# A nanobody against the mercuric transport protein periplasmic component

The target is the mercuric transport protein periplasmic component from Candidatus Thioglobus sp., possibly a single domain of it.

Target sequence: MLCMMLLVGGSAVALEKLKMVSLAVPTMNCAMCPITVSKSLMNIPGVQIVDAQLEEGIVQVSFNDQVTGIDAMTYATKMAGYPSYLIKE

Starting nanobody, numbered sequentially along the chain: QVQLQESGGGLVQAGGSLRLSCAGSGRTSSILAVAWFRQAPGKEREFVSSISLSGGNTVYRDSVKGRFTIARDNAANAVYLQMNSLKPEDTAVYYCAAAVDDDLEDYWGQGTQVTVSS

In silico complex, binder last:
């Protein structure tokens, strides 16, 4: 009998739980600055979404906290020339 | 190679005001940004406000917006935090920190106590 019992995973709604944080990036003060900051964060494995808000001086980061964390993010922005600080509300 | 010293803390009644100062010495021309943090007993240190020393841009945590103002005083080689409409939950040790462009570590002051009585 070669009829494999194929396990059809129905639409598994295993939602990946992302954390969201805000980082203060006071040196982000030019039109190109958000692009550089965003690229530095998007290069980190586990970061999914980056929203850099030039007028607010903040960047919002959605990430998998099982893969990466805040220290990796603040290090990456610092290495790009943009020191950042976690804003824990 | 940067040293920071906070001053201006003290005891104040709710609704009152204090002005904290963060005075820098050493290689202060290398400082990119200054931030204020605070830590209440038994709590984690939390961000309060930051200022860019290149552009003057400021960032505040939501709970202090409209009450606190961060600014630099170039003549005094200092950054200050004007704290108005103080609340008991603002009670903490306040620290300033500097980010320097050629050093991965931040430089920290020793802290100044702010106590807001109800």
């Amino acid at each position: 009998m070669l009829c494999m019992m194929l396990l059809v995973g129905g639409s598994a709604v295993a939602l990946e739980k992302l954390k969201m944080v805000s980082l203060a990036v006071p040196t982000m003060n030019c039109a190109m600055c958000p692009i550089t900051v965003s690229k530095s964060l998007m290069n980190i494995p586990g970061v999914q979404i980056v929203d850099a808000q030039l007028e607010e001086g903040i960047v919002q980061v959605s990430f998998n906290d099982q893969v990466t964390g805040i220290d990796a993010m603040t290090y990456a922005t610092k290495m790009a020339g943009y020191p950042s600080y976690l804003i824990k509300e | 190679q940067v040293q920071l010293q906070e001053s201006g803390g003290g005891l104040v009644q709710a609704g009152g005001s204090l002005r904290l100062s963060c005075a820098g010495s050493g290689r202060t021309s290398s400082i990119l940004a200054v931030a204020w943090f605070r830590q209440a007993p038994g709590k984690e240190r939390e961000f309060v406000s930051s200022i860019s020393l290149s552009g003057g841009n400021t960032v505040y945590r939501d709970s202090v917006k409209g009450r606190f103002t961060i600014a630099r005083d170039n003549a005094a080689n200092a950054v200050y935090l004007q704290m108005n409409s103080l609340k008991p939950e603002d009670t903490a040790v306040y620290y300033c920190a500097a980010a320097v462009d050629d050093d991965l570590e931040d430089y920290w002051g020793q802290g100044t106590q702010v106590t807001v009585s109800s």

Every structure and outcome here is a computer prediction, and none is a laboratory measurement.

## CDR3 and the edge of CDR2

Step 1, N57G/L104P, ranks better than the starting design and becomes the incumbent. In CDR2, binder N57 only grazes target P26, M28 and N29, and glycine keeps just the light touch on P26. In CDR3, L104 lies against target Y75 and M79, with a backbone hydrogen bond to K78. Proline gives up M79 but keeps the rest, and binder E105 gains its own backbone bond to K78. A stiffer loop may present its backbone more favorably, though neither replacement can be credited alone.

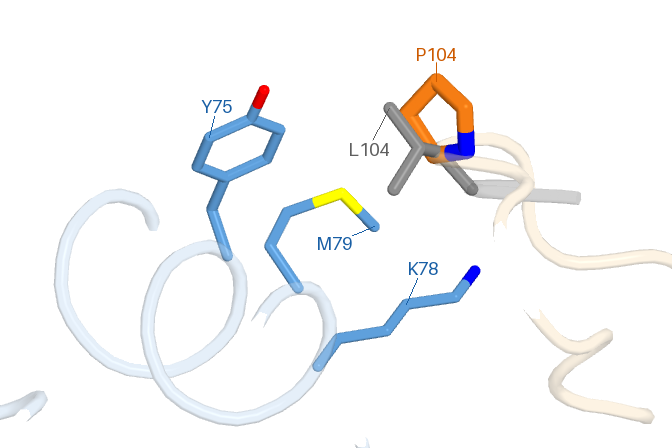
L104P beside target Y75, K78 and M79, with the old side chain in gray, the new one in orange and the target's residues in blue. These views use one predicted model apiece and draw its polar contacts as dashes; a bond that most other predictions lack is treated as absent in the text.

Step 2, A99S, is predicted to be tolerated, with no real change in rank. Both alanine and serine at this CDR3 position rest against target P83, and the serine adds a hydrogen bond to target Y85. That bond may only repay the cost of taking a hydroxyl out of water. The incumbent keeps A99.

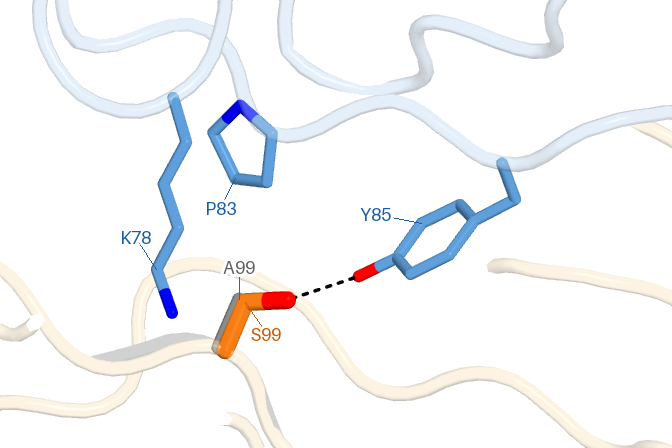
A99S with target K78, P83 and Y85.

Step 3, D102G, is a predicted gain and is carried forward. The CDR3 aspartate has no steady contact with the target, and the glycine merely brushes target M79, too little to explain the result. Removing a charge from the acidic run of binder residues 101 to 103 may ease repulsion, or glycine may let the loop turn more comfortably.

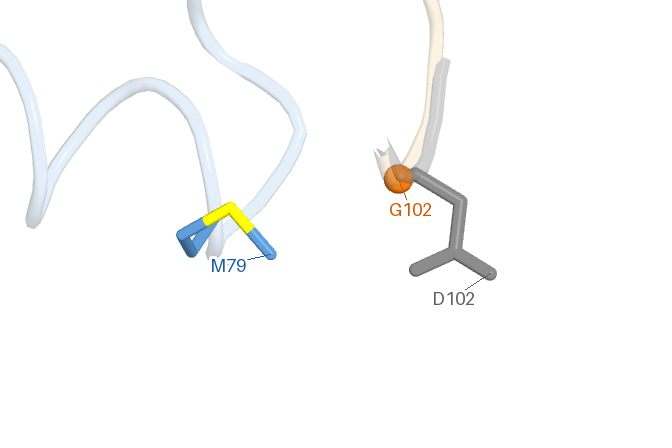
D102G near target M79.

In step 4, P104A ranks worse, so proline stays. In this incumbent, the one steady contact of P104 is its backbone hydrogen bond to target K78, and alanine makes the same bond. With the contacts unchanged, a plausible cause is the loss of the ring that restrains the CDR3 backbone.

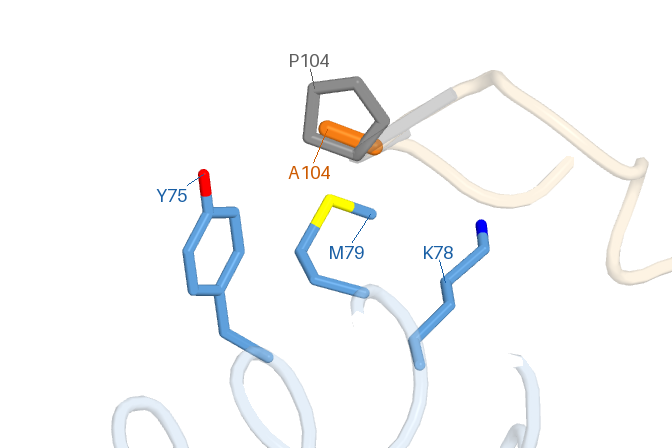
P104A with target Y75, K78 and M79.

## CDR1 and CDR2 around target P83 and P26

Step 5, L32F, is predicted to be severely damaging. The CDR1 leucine nestles against G81 and P83 in a target loop, whereas the phenylalanine variant cannot be placed on the target with confidence. Both side chains are hydrophobic, which suggests that the larger, flat ring is the wrong shape for this spot. L32 is retained.

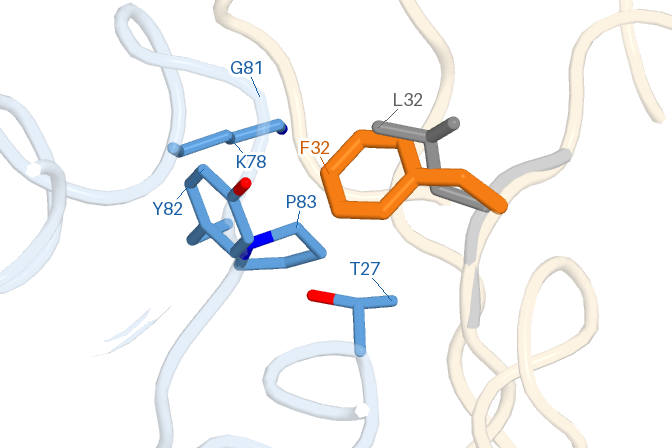
L32F laid onto the earlier design's pose, with target T27, K78, G81, Y82 and P83.

With V59W in step 6, the design is far less likely to bind, by the model. Binder V59, in CDR2, sits against target A24, P26, G57 and I58, a largely nonpolar patch that suits a compact hydrophobic side chain. Tryptophan leaves no reliable pose, probably because its double ring cannot fit where the chains approach so closely. The incumbent keeps valine.

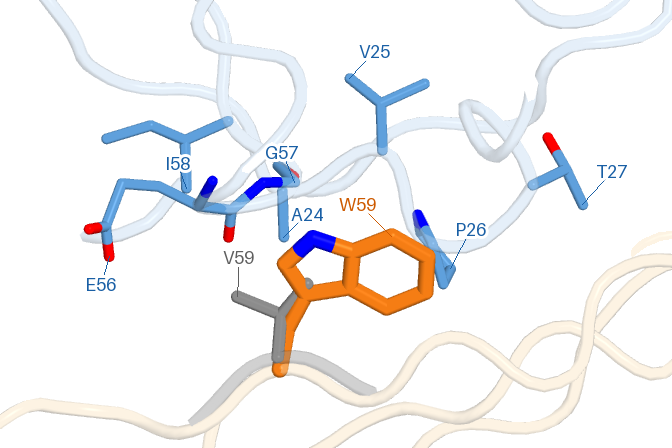
V59W laid onto the earlier design's pose, with target A24, V25, P26, T27, E56, G57 and I58.

Step 7, S52D/S54T, ranks far worse and is set aside. In CDR2, binder S52 fits against target P26 and T27, while S54 only skims target T27 and N29. The double variant has no dependable placement. A carboxylate pressed against uncharged residues is a reasonable suspect, but the added methyl group at position 54 could also contribute.

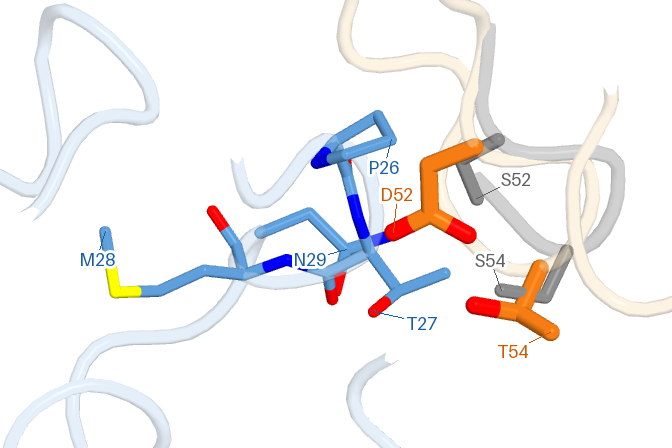
S52D/S54T laid onto the earlier design's pose, with target P26, T27, M28 and N29.

Step 8, G57P, brings a large predicted loss. Binder G57 has only its faint contact with target P26, and proline instead leans on target E56 and G57. Meanwhile, binder S52 loses its contact with target T27, and binder V59 its contact with P26. Proline probably bends CDR2 out of its preferred shape, at a cost the new contacts do not cover. Glycine remains.

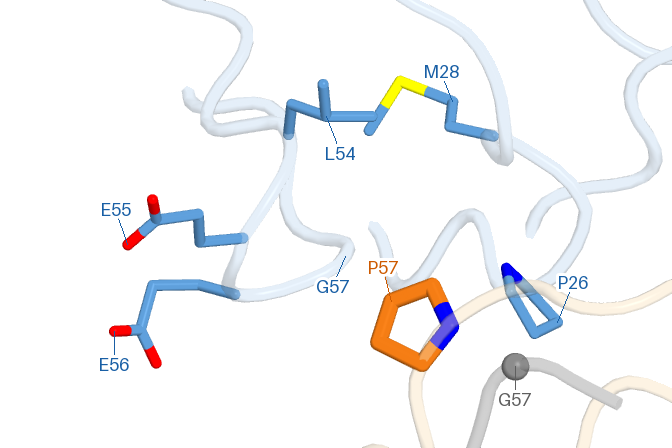
Binder G57P with target P26, M28, L54, E55, E56 and G57.

## The binder face opposite target A24, P26 and Y85

In step 9, A33V/S50E is predicted to bind far worse and is dropped. Binder A33, in CDR1, lightly touches target P26, T27, P83 and Y85, and binder S50, in CDR2, lies against the rings of P26 and Y85. With both enlarged, the model settles on no trustworthy complex. Valine may crowd the site and glutamate may bury an unpartnered charge, but the step cannot separate these effects.

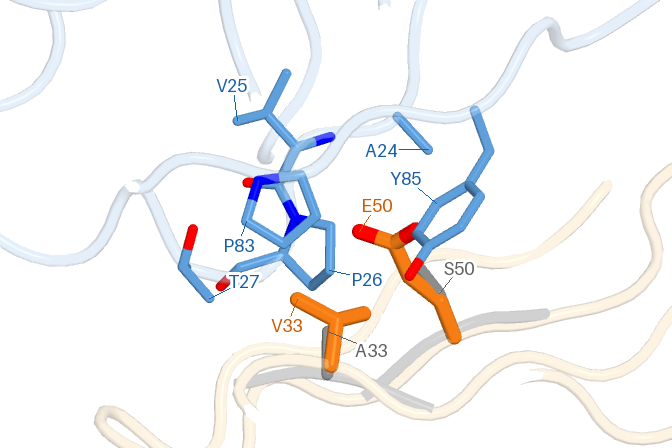
A33V/S50E laid onto the earlier design's pose, with target A24, V25, P26, T27, P83 and Y85.

Step 10, V59A, ranks far below the incumbent, which keeps V59. Where valine meets target A24, P26, G57 and I58, alanine manages only a glancing contact with A24. Since tryptophan also fares badly, the patch appears to need a side chain large enough to fill it yet small enough to let the surfaces close.

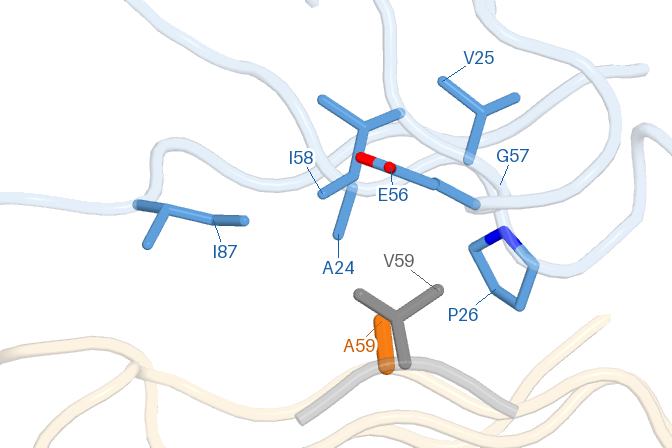
V59A with target A24, V25, P26, E56, G57, I58 and I87.

A35G, in step 11, is a heavy predicted loss and is not kept. The methyl group of this CDR1 alanine rests on target Y85, and without it the model is unsure where the binder sits. Glycine may leave a cavity beside the ring, and it may also loosen the binder strand that supports this face.

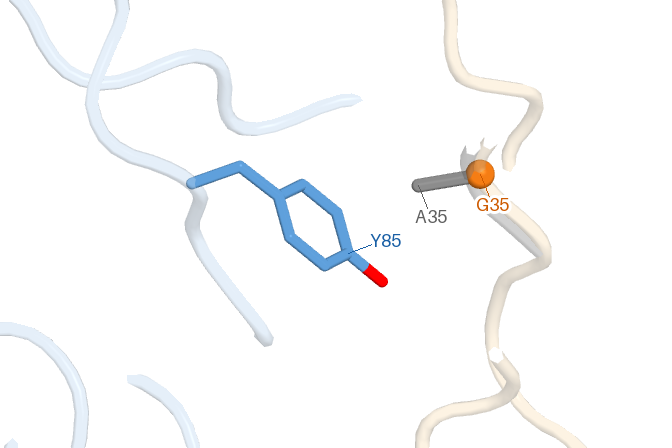
A35G laid onto the earlier design's pose, with target Y85.

Step 12, S50D/V59I, makes the design much less likely to bind, by the model, and the incumbent stands. Binder S50 contacts target P26 and Y85, and V59 covers the neighboring patch around target A24, but the variant yields no convincing pose. Aspartate may be costly to bury, or isoleucine may be a little too long. Neither can be blamed individually.

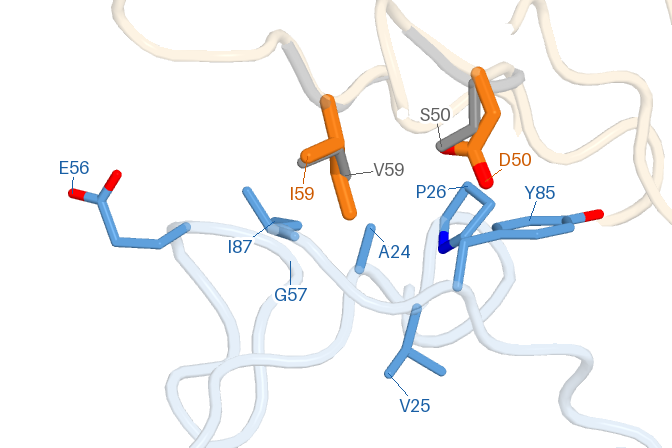
S50D/V59I laid onto the earlier design's pose, with target A24, V25, P26, E56, G57, Y85 and I87.

In step 13, S50Y ranks far worse and is discarded. Serine fits against target P26 and Y85, while tyrosine leaves the binder's position unresolved. Aromatic rings often stack well with proline and tyrosine, but here there seems to be too little room for one. This single replacement points to a size limit even without a charge.

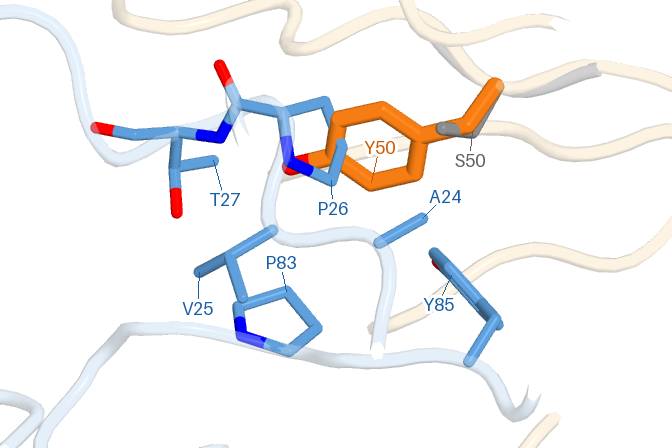
S50Y laid onto the earlier design's pose, with target A24, V25, P26, T27, P83 and Y85.

Step 14, S50T, is predicted to be advantageous and gives a new incumbent. Threonine contacts target P26 and Y85 just as serine does, although binder V59 loses its contact with P26. No new partner accounts for the gain. Threonine keeps the hydroxyl and adds only a methyl group, which may fill a small gap beside the rings, and its branched shape generally suits a strand.

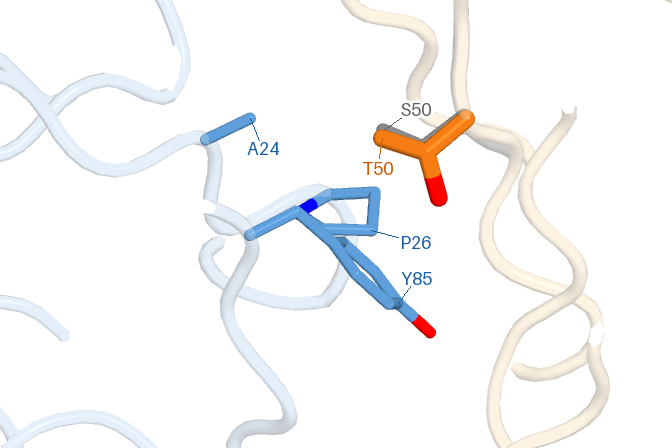
S50T with target A24, P26 and Y85.

## Positions facing target K78 and the P26 loop

Step 15, V100P, leaves the ranking essentially level, and the incumbent keeps valine. Either residue at this CDR3 position makes only marginal contact with target K78. The side chain seems to contribute little to the interface, and the loop accepts a proline here without evident benefit.

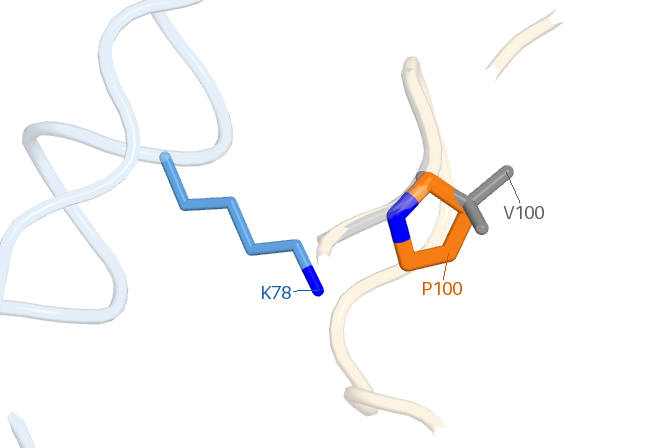
V100P near target K78.

With S52T in step 16, the design is predicted to bind much worse, so S52 stays. Threonine still touches target P26 and T27, as serine does, so lost contacts do not explain the drop. The extra methyl group may strain a close fit or disturb the CDR2 backbone. The same replacement that helps at position 50 is costly two residues away.

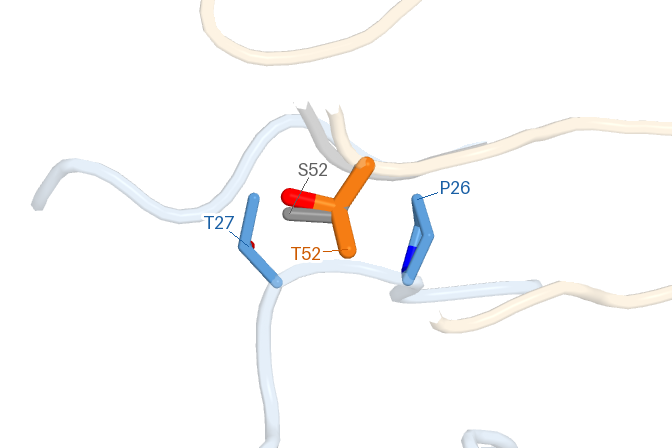
S52T with target P26 and T27.

Step 17, S52R, is predicted to be very damaging and is rejected. The snug contact of serine with target P26 and T27 gives way to a complex that the model cannot arrange reliably. Arginine is long and charged, and neither target residue offers an opposite charge. Taken with threonine, the result suggests very little spare room here.

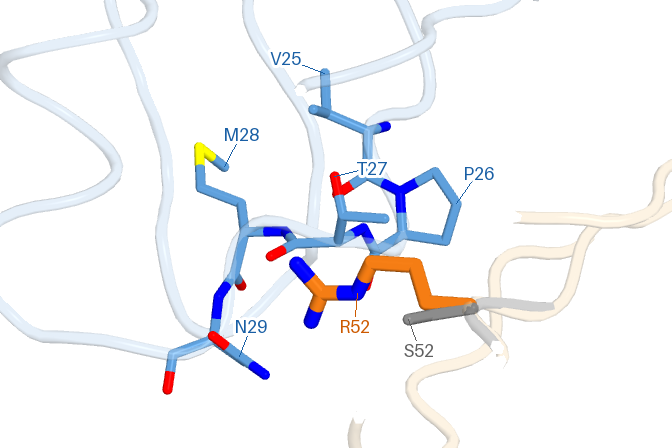
S52R laid onto the earlier design's pose, with target V25, P26, T27, M28 and N29.

In step 18, T50K ranks far worse, and threonine is retained. T50 sits against target P26 and Y85, whereas the lysine variant has no credible bound arrangement. Its length and charge probably both conflict with a tight, uncharged site. That reading also fits the tyrosine variant and the paired replacements that put an acid here.

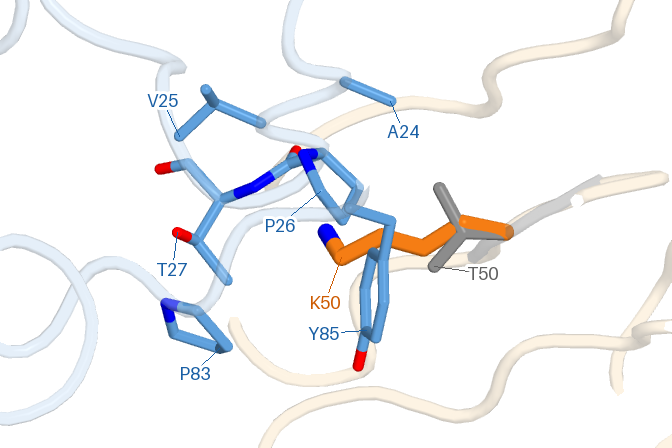
T50K laid onto the earlier design's pose, with target A24, V25, P26, T27, P83 and Y85.

## The resulting design

The best design overall is the incumbent from step 14, carrying S50T/N57G/D102G/L104P. It ranks far better than the start, and its interface is predicted with confidence.

Final sequence: QVQLQESGGGLVQAGGSLRLSCAGSGRTSSILAVAWFRQAPGKEREFVSTISLSGGGTVYRDSVKGRFTIARDNAANAVYLQMNSLKPEDTAVYYCAAAVDGDPEDYWGQGTQVTVSS

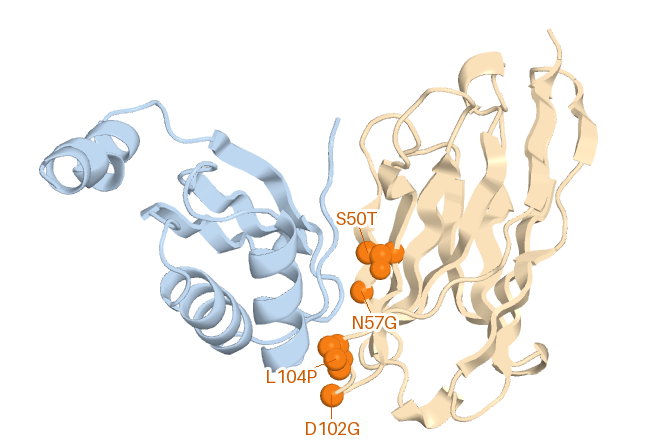
The whole final complex, with the target in pale blue, the binder in pale orange and the side chains that differ from the start as orange spheres.

## What this target wants from a binder

The predictions favor a closely fitted, uncharged center over target A24, P26, P83 and Y85. Target Y85 is met by binder A35, F37, F47 and T50, and the framework residue F47 also reaches target A24 and I87. Position 35 does better with alanine than glycine, and position 50 prefers threonine, with serine next. Serine is favored at 52 against target P26 and T27, valine at 59 against target A24, G57 and I58, and leucine at 32 against target G81 and P83. Binder position 99, also on P83, accepts alanine or serine.

The modelled charge pairs lie around this center. Target K78 forms a salt bridge with binder D106 and hydrogen bonds with the backbone of D103, P104 and E105, while P104 also meets target Y75. In the framework, binder E44 pairs with target K88, and R61 bonds to the K88 backbone and pairs with target E89. Binder D62 makes a backbone bond to E89 despite their like charges. These charged binder residues and the two phenylalanines are never varied, so their importance is inferred from contacts alone.

For loop shape, the predictions favor glycine over aspartate at binder position 102, proline over alanine at 104, and glycine over proline at 57. They argue against aromatic bulk at 32, 50 and 59, against long charged side chains at 50 and 52, and against trimming 35 or 59. Acids at 50 and 52 are also suspect, though they appear only in paired replacements. Even one added methyl group can help or hurt, so the favored side chain is the one that matches the space at its own position.